Recognition of a Bacterial Arginine-Binding Protein by a Minibinder

A surface that mixes charged and nonpolar groups poses a problem of balance: a binder must cover the nonpolar parts without stripping water from charges that it cannot pair. Such was the site on the putative ABC transporter arginine-binding protein 2 of Escherichia coli, here the target of a 63-residue helical minibinder. Every structure below was modelled, and every effect on binding was a prediction, not a measurement.

Target sequence: AETIRFATEASYPPFESIDANNQIVGFDVDLAQALCKEIDATCTFSNQAFDSLIPSLKFRRVEAVMAGMDITPEREKQVLFTTPYYDNSALFVGQQGKYTSVDQLKGKKVGVQNGTTHQKFIMDKHPEITTVPYDSYQNAKLDLQNGRIDGVFGDTAVVTEWLKDNPKLAAVGDKVTDKDYFGTGLGIAVRQGNTELQQKLNTALEKVKKDGTYETIYNKWFQK

Starting binder: MYAGMSVEDVIMAGIADYRARYSDNDPDLIDRFFRAVFREAGLPDVSDERVAEAVELLRVQRR

Co-folded model of the target and the binder:
């Protein structure tokens, strides 16, 4: 049987994270396993820094990357992507009861991870908001909880996960779906030129979307 | 810090080091950074093509 080595960055629940048994788990992992079953392949996952994922493909250290990665024109110059497997969006979060719309964040401090499309979006579309850059969204979350900043702007699925365990936090306004910043969705990346694996994954993705497998996996990770 | 590493390992380590120090994607800054990294690694003759490869790989955004 064919082996497909996936690389991910397992600090991004609900897409991928390390569970209590030190295993990589999440929506991306379950979906990849279902795709590999359709291809009759054995799939493995390894955890590494996000910035090293695309280089690992190019340097033939792995066959695929699945890490909540937005399909973007700049990345498409480096790798091939499958069709989107998830429609990505972004969301502002703040203190429960303080803000109901993004307009109320004018002049306020909003945390973003440095180097992200979220940072660029606020700088371009909401220049009246003061962006506070962080090395990780976990640090931004802590400062939000402590009141050092007024909000955080990140991937909807990630920041919504915070709301489940943090009743003092709440969404601010509606999710943002601007495709110029957040792409056409998340994709599985493979090495440039590897159209065979790309096509196998695309075919498998279409099948699991049609036969109810995708919905089952989606409901497992996003409905609770 | 980079001594004894392959070109590809230097590129991967250099990406991590650049992001620890800088957040902008100025291709000229990145080019100068990698040329210094390759010299420090004992790889002063690395091709312009490999340096350009490193520059393009670093320009991909974090999430």

Each step mutated the binder and was compared with the parent sequence, the best design up to that point. The starting binder could not be placed reliably on the target, so its residues had no assignable contacts.

Step 1. V60E and R62T added an acid to the binder's C-terminal loop and removed a positive charge. Predicted binding was essentially unchanged. The placement stayed uncertain, and neither mutation was kept.

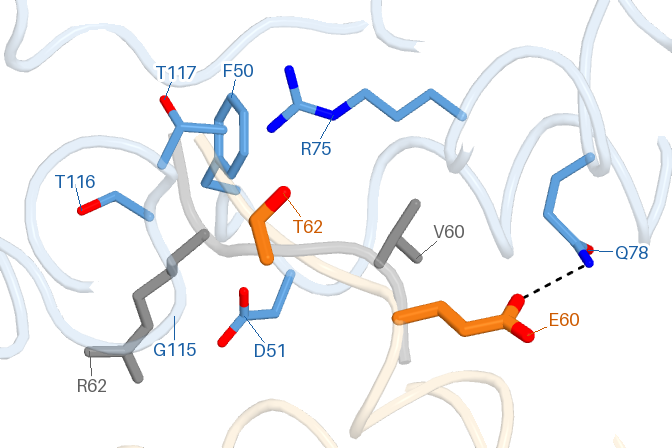
R62T and V60E are shown with target Phe50, Asp51, Arg75 and Gln78, with old side chains gray, new ones orange and target residues blue. Dashes in these pictures mark polar contacts in a single prediction; a bond that most other predictions lack is treated as absent in the text.

Step 2. V60D and R62S put smaller polar side chains at the same loop positions. The modelled interaction again held level, with no dependable geometry, and the parent sequence stood.

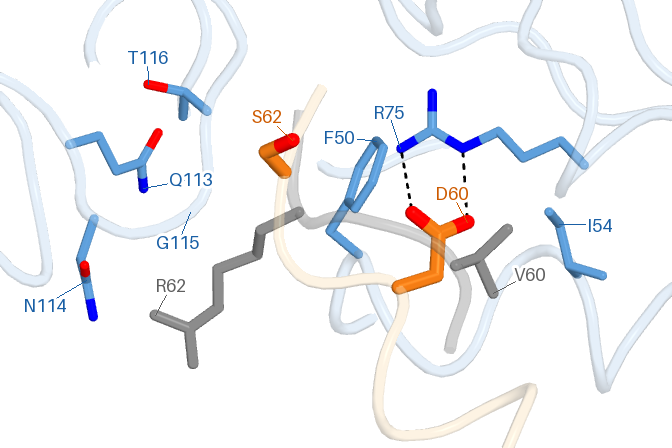
R62S and V60D are shown with target Phe50, Ile54 and Arg75.

Step 3. M12F placed an aromatic ring in helix 1, while V60I enlarged the loop valine. Predicted binding was slightly weaker, and both were dropped. No reliable contacts emerged to explain the loss.

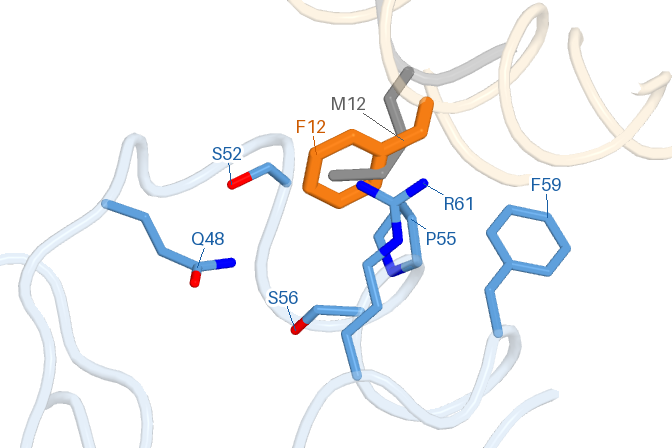
M12F is shown with target Ser52, Pro55 and Phe59.

Step 4. E8D shortened an acid in helix 1, and V60F made the loop residue aromatic. The modelled interaction was about as strong as before, so the pair was not adopted. A defined arrangement did appear, however, with binder Asp8 against target Phe59 and binder Phe60 against target Glu74.

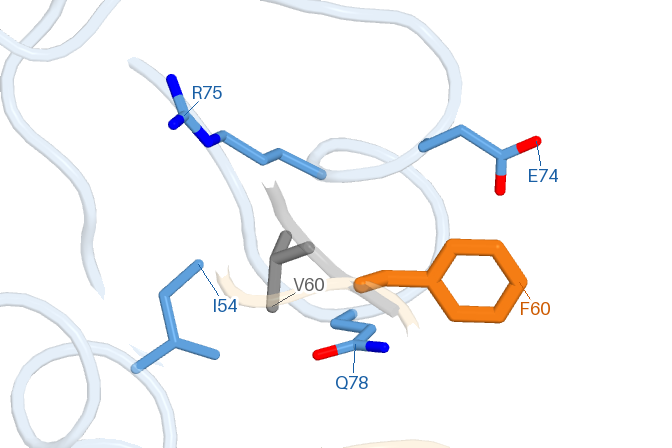
V60F is shown with target Ile54, Glu74, Arg75 and Gln78.

Step 5. E8D was next combined with V60E. Predicted binding weakened, the placement was uncertain, and the pair was discarded. Only position 60 differed from step 4, suggesting that in this background an acid was less suitable than a ring, perhaps through repulsion by target Glu74. The acids in steps 1 and 2, paired with other mutations, had shown no net cost.

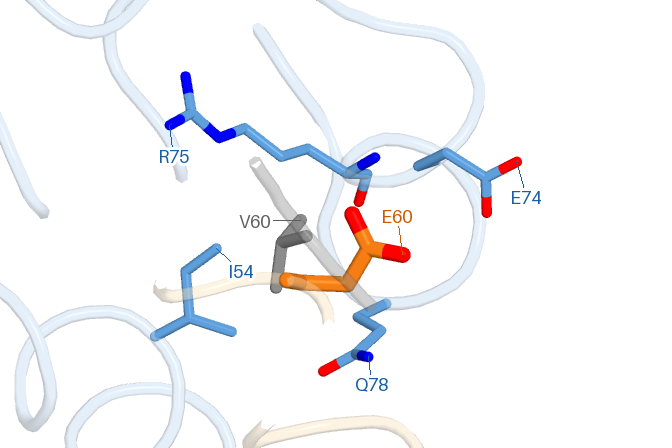
V60E is shown with target Ile54, Glu74, Arg75 and Gln78.

Step 6. V60W alone replaced the loop valine with tryptophan. Little changed in predicted binding, and the parent sequence remained. Binder Trp60 lay against target Glu74, so a large ring could apparently help settle the geometry without a clear net benefit.

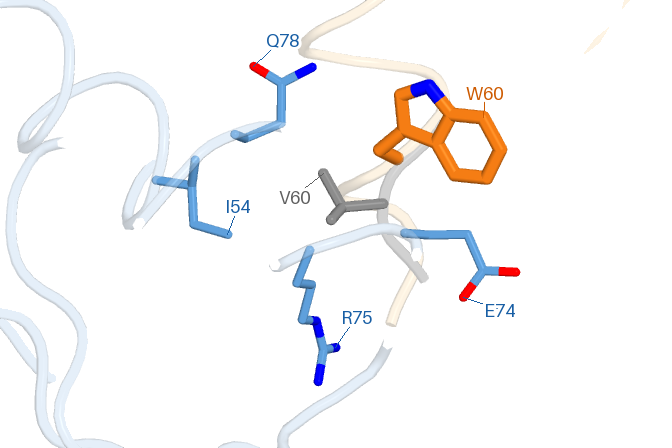
V60W is shown with target Ile54, Glu74, Arg75 and Gln78.

Step 7. S23N exchanged a hydroxyl for an amide in the loop after helix 1. The modelled interaction stayed much the same, still without a settled position, and the mutation was left behind.

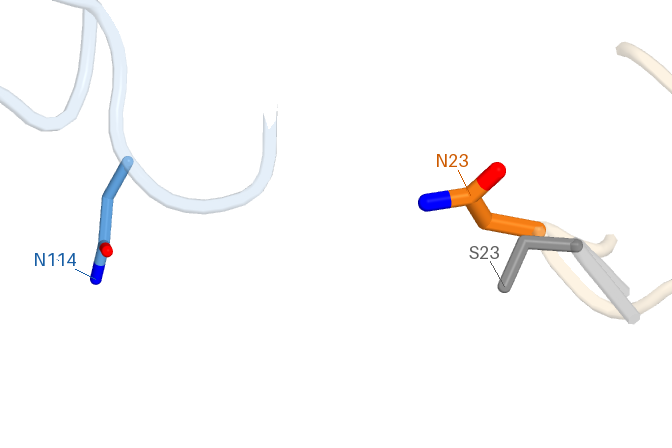
S23N is shown with target Asn114.

Step 8. M12L introduced a branched side chain in helix 1, and Q61D put an acid in the terminal loop. Predicted binding hardly moved. The geometry remained unresolved, and neither was retained.

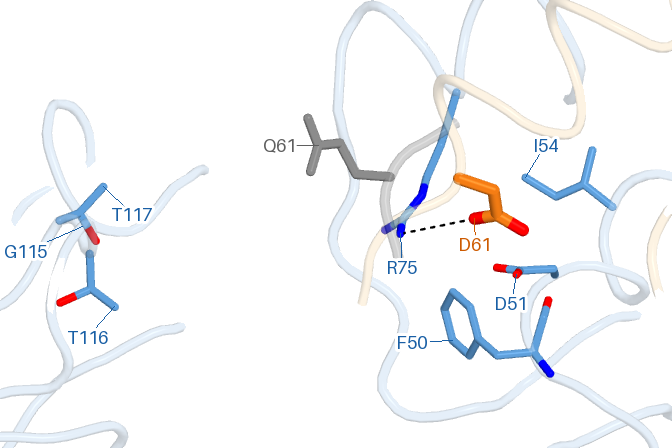
Q61D is shown with target Phe50, Asp51 and Arg75.

Step 9. E8V replaced the helix 1 glutamate with a small nonpolar residue. The modelled interaction got weaker, and the mutation was rejected. Valine's modest tendency to form helices may have contributed, but there were no trustworthy contacts to interpret.

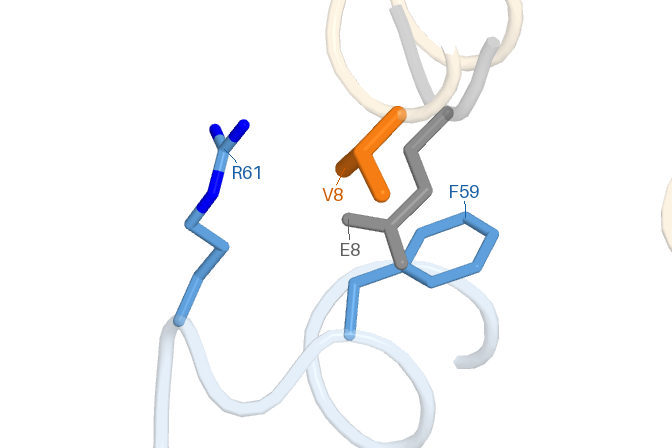
E8V is shown with target Phe59 and Arg61.

Step 10. R19D reversed a charge in helix 1, and L57T made a helix 3 residue smaller and more polar. Predicted binding was weaker, so the parent sequence stood. The binder again lacked a reliable position, and the loss could not be assigned to either mutation.

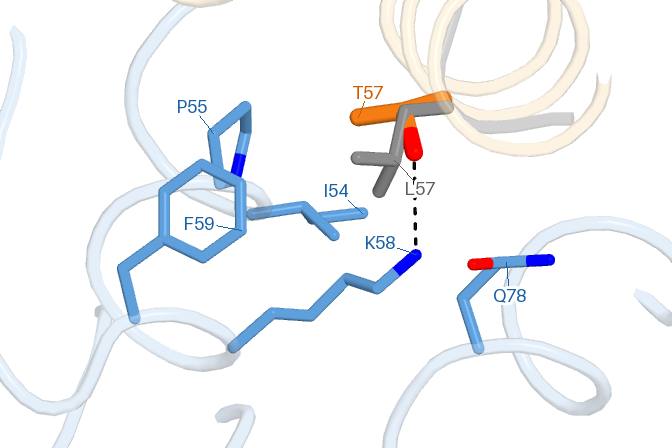
L57T is shown with target Pro55, Lys58 and Phe59.

Step 11. V10A trimmed a side chain in helix 1, and Q61P put proline in the terminal loop. The modelled interaction got stronger, and this became the parent sequence. In the now defined complex, binder Pro61 rested against target Glu74, whereas binder Ala10 made no persistent target contact. Proline may have restrained the loop and alanine may have stabilized the helix, but their effects were not separated.

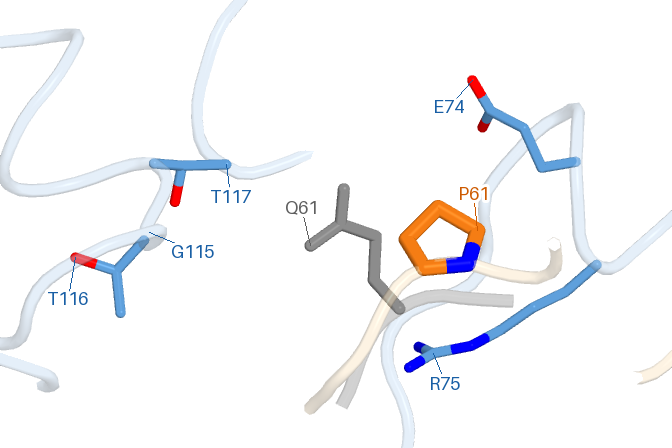
Q61P is shown with target Glu74 and Arg75.

Step 12. E8W replaced binder Glu8, which lay against target Phe59 in the new parent sequence. Predicted binding was far weaker, and the mutation was discarded. The defined placement vanished too, possibly because the bulky indole could not be accommodated.

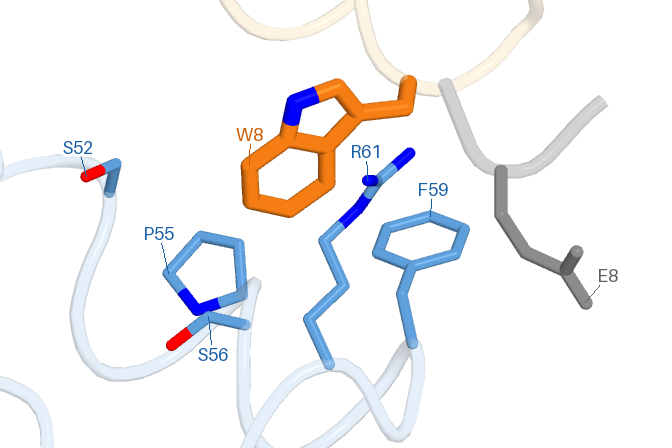
E8W is shown with target Pro55, Ser56, Phe59 and Arg61.

Step 13. M12I and V60L altered binder Met12, which touched target Phe59, and binder Val60, which touched target Arg75. The modelled interaction became far stronger, and both were carried forward. Ile12 kept the Phe59 contact, while Leu60 nestled among target Ile54, Glu74, Arg75 and Gln78. Binder Glu56 gained a hydrogen bond to target Gln78, and binder Arg63 a backbone hydrogen bond to target Arg75, although binder Pro61 left target Glu74. Leucine plausibly reached nonpolar surface that valine could not, including the carbon stems of polar side chains, but M12I may have shared the credit.

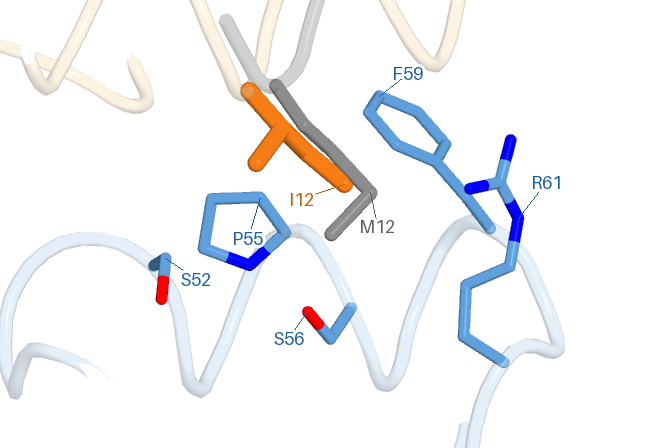
M12I is shown with target Ser52, Pro55 and Phe59.

Step 14. E53D and R63T shortened two charged residues. Binder Glu53, in helix 3, had formed a salt bridge with target Lys58 and touched Phe59. The binder's terminal Arg63 had paired with target Glu9, lain against Tyr12 and Phe50, and made the backbone hydrogen bond to Arg75. Predicted binding fell sharply, and the pair was dropped. Asp53 had no lasting contact, and Thr63 only hydrogen-bonded to target Arg75. New contacts from binder Ile12 to target Pro55 and Ser56, and from binder Ser23 to target Asn114, did not compensate. The lost salt bridges and aromatic packing were the likely cost, in unknown proportions.

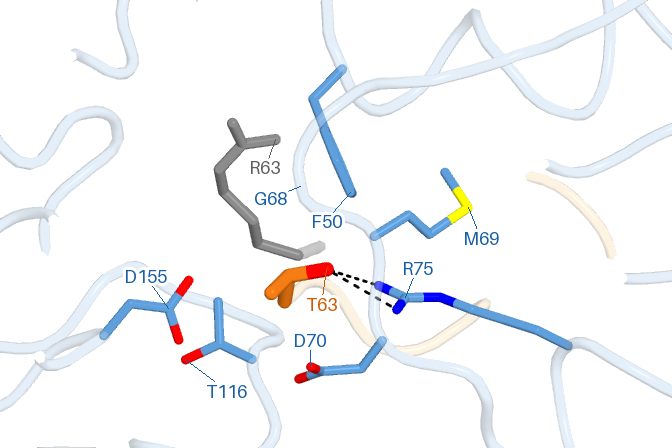
R63T is shown with target Phe50, Asp70 and Arg75.

Step 15. R62K and R63F replaced both terminal arginines. Binder Arg62 had formed a salt bridge with target Asp51, while Arg63 engaged target Glu9, Tyr12, Phe50 and Arg75. The modelled interaction got far weaker, and neither was kept. Binder Lys62 took up contacts with target Phe50 and Arg75, and binder Phe63 lay against target Gln113 and Thr116. Helix 1 gained contacts, but binder Leu60 lost target Glu74. As in step 14, removing Arg63 broke the Glu9 salt bridge, a plausible common cause, though never tested alone.

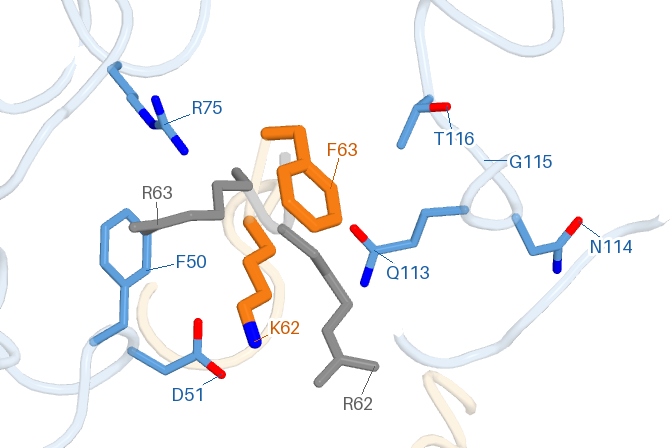
R63F and R62K are shown with target Phe50, Asp51, Arg75 and Gln113.

Step 16. E8F placed a phenyl ring where binder Glu8 touched target Phe59. Predicted binding was slightly stronger, and the mutation was retained. Phe8 spread across target Pro55, Ser56, Phe59 and Arg61. Binder Val7 reached Phe59, while binder Ile12 shifted from that ring to target Ser52 and Pro55. The salt bridge from binder Asp9 to target Arg61 and the hydrogen bond from binder Glu56 to target Gln78 were lost, perhaps offsetting much of the gain. Phenylalanine may have fitted where valine was too small and tryptophan too large, although each was tried in a different parent sequence.

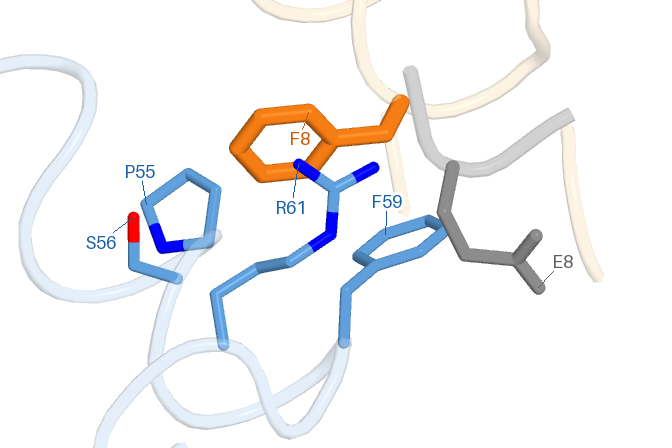
E8F is shown with target Pro55, Ser56, Phe59 and Arg61.

The best design overall carried E8F, V10A, M12I, V60L and Q61P. Its predicted binding was far stronger than that of the starting binder, and its interface was modelled with confidence.

Final binder: MYAGMSVFDAIIAGIADYRARYSDNDPDLIDRFFRAVFREAGLPDVSDERVAEAVELLRLPRR

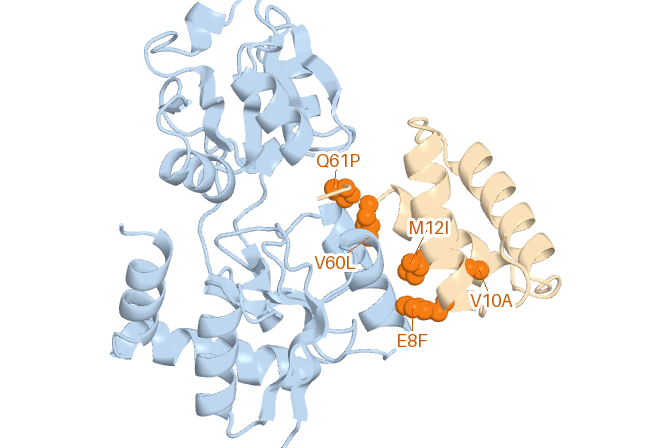
The final complex is shown with the target pale blue, the binder pale orange and the mutated side chains as orange spheres.

The predictions favored nonpolar side chains of fitting size along the target's helices. Binder Val7, Phe8, Ile11, Ile12 and Leu57 covered the patch around target Pro55 and Phe59. Binder Leu60, followed by a proline, lay between target Ile54 and the helix bearing Glu74, Arg75 and Gln78.

Around this packing, the favored design used long, complementary charges: binder Arg19 with target Asp51, binder Glu53 with target Lys58, and binder Arg63 with target Glu9, beside the rings of Tyr12 and Phe50. The predictions argued against valine or tryptophan at binder position 8. On the less certain evidence of paired mutations, they also argued against acids at 19 or 60, threonine at 57, shortening Glu53 and replacing Arg63.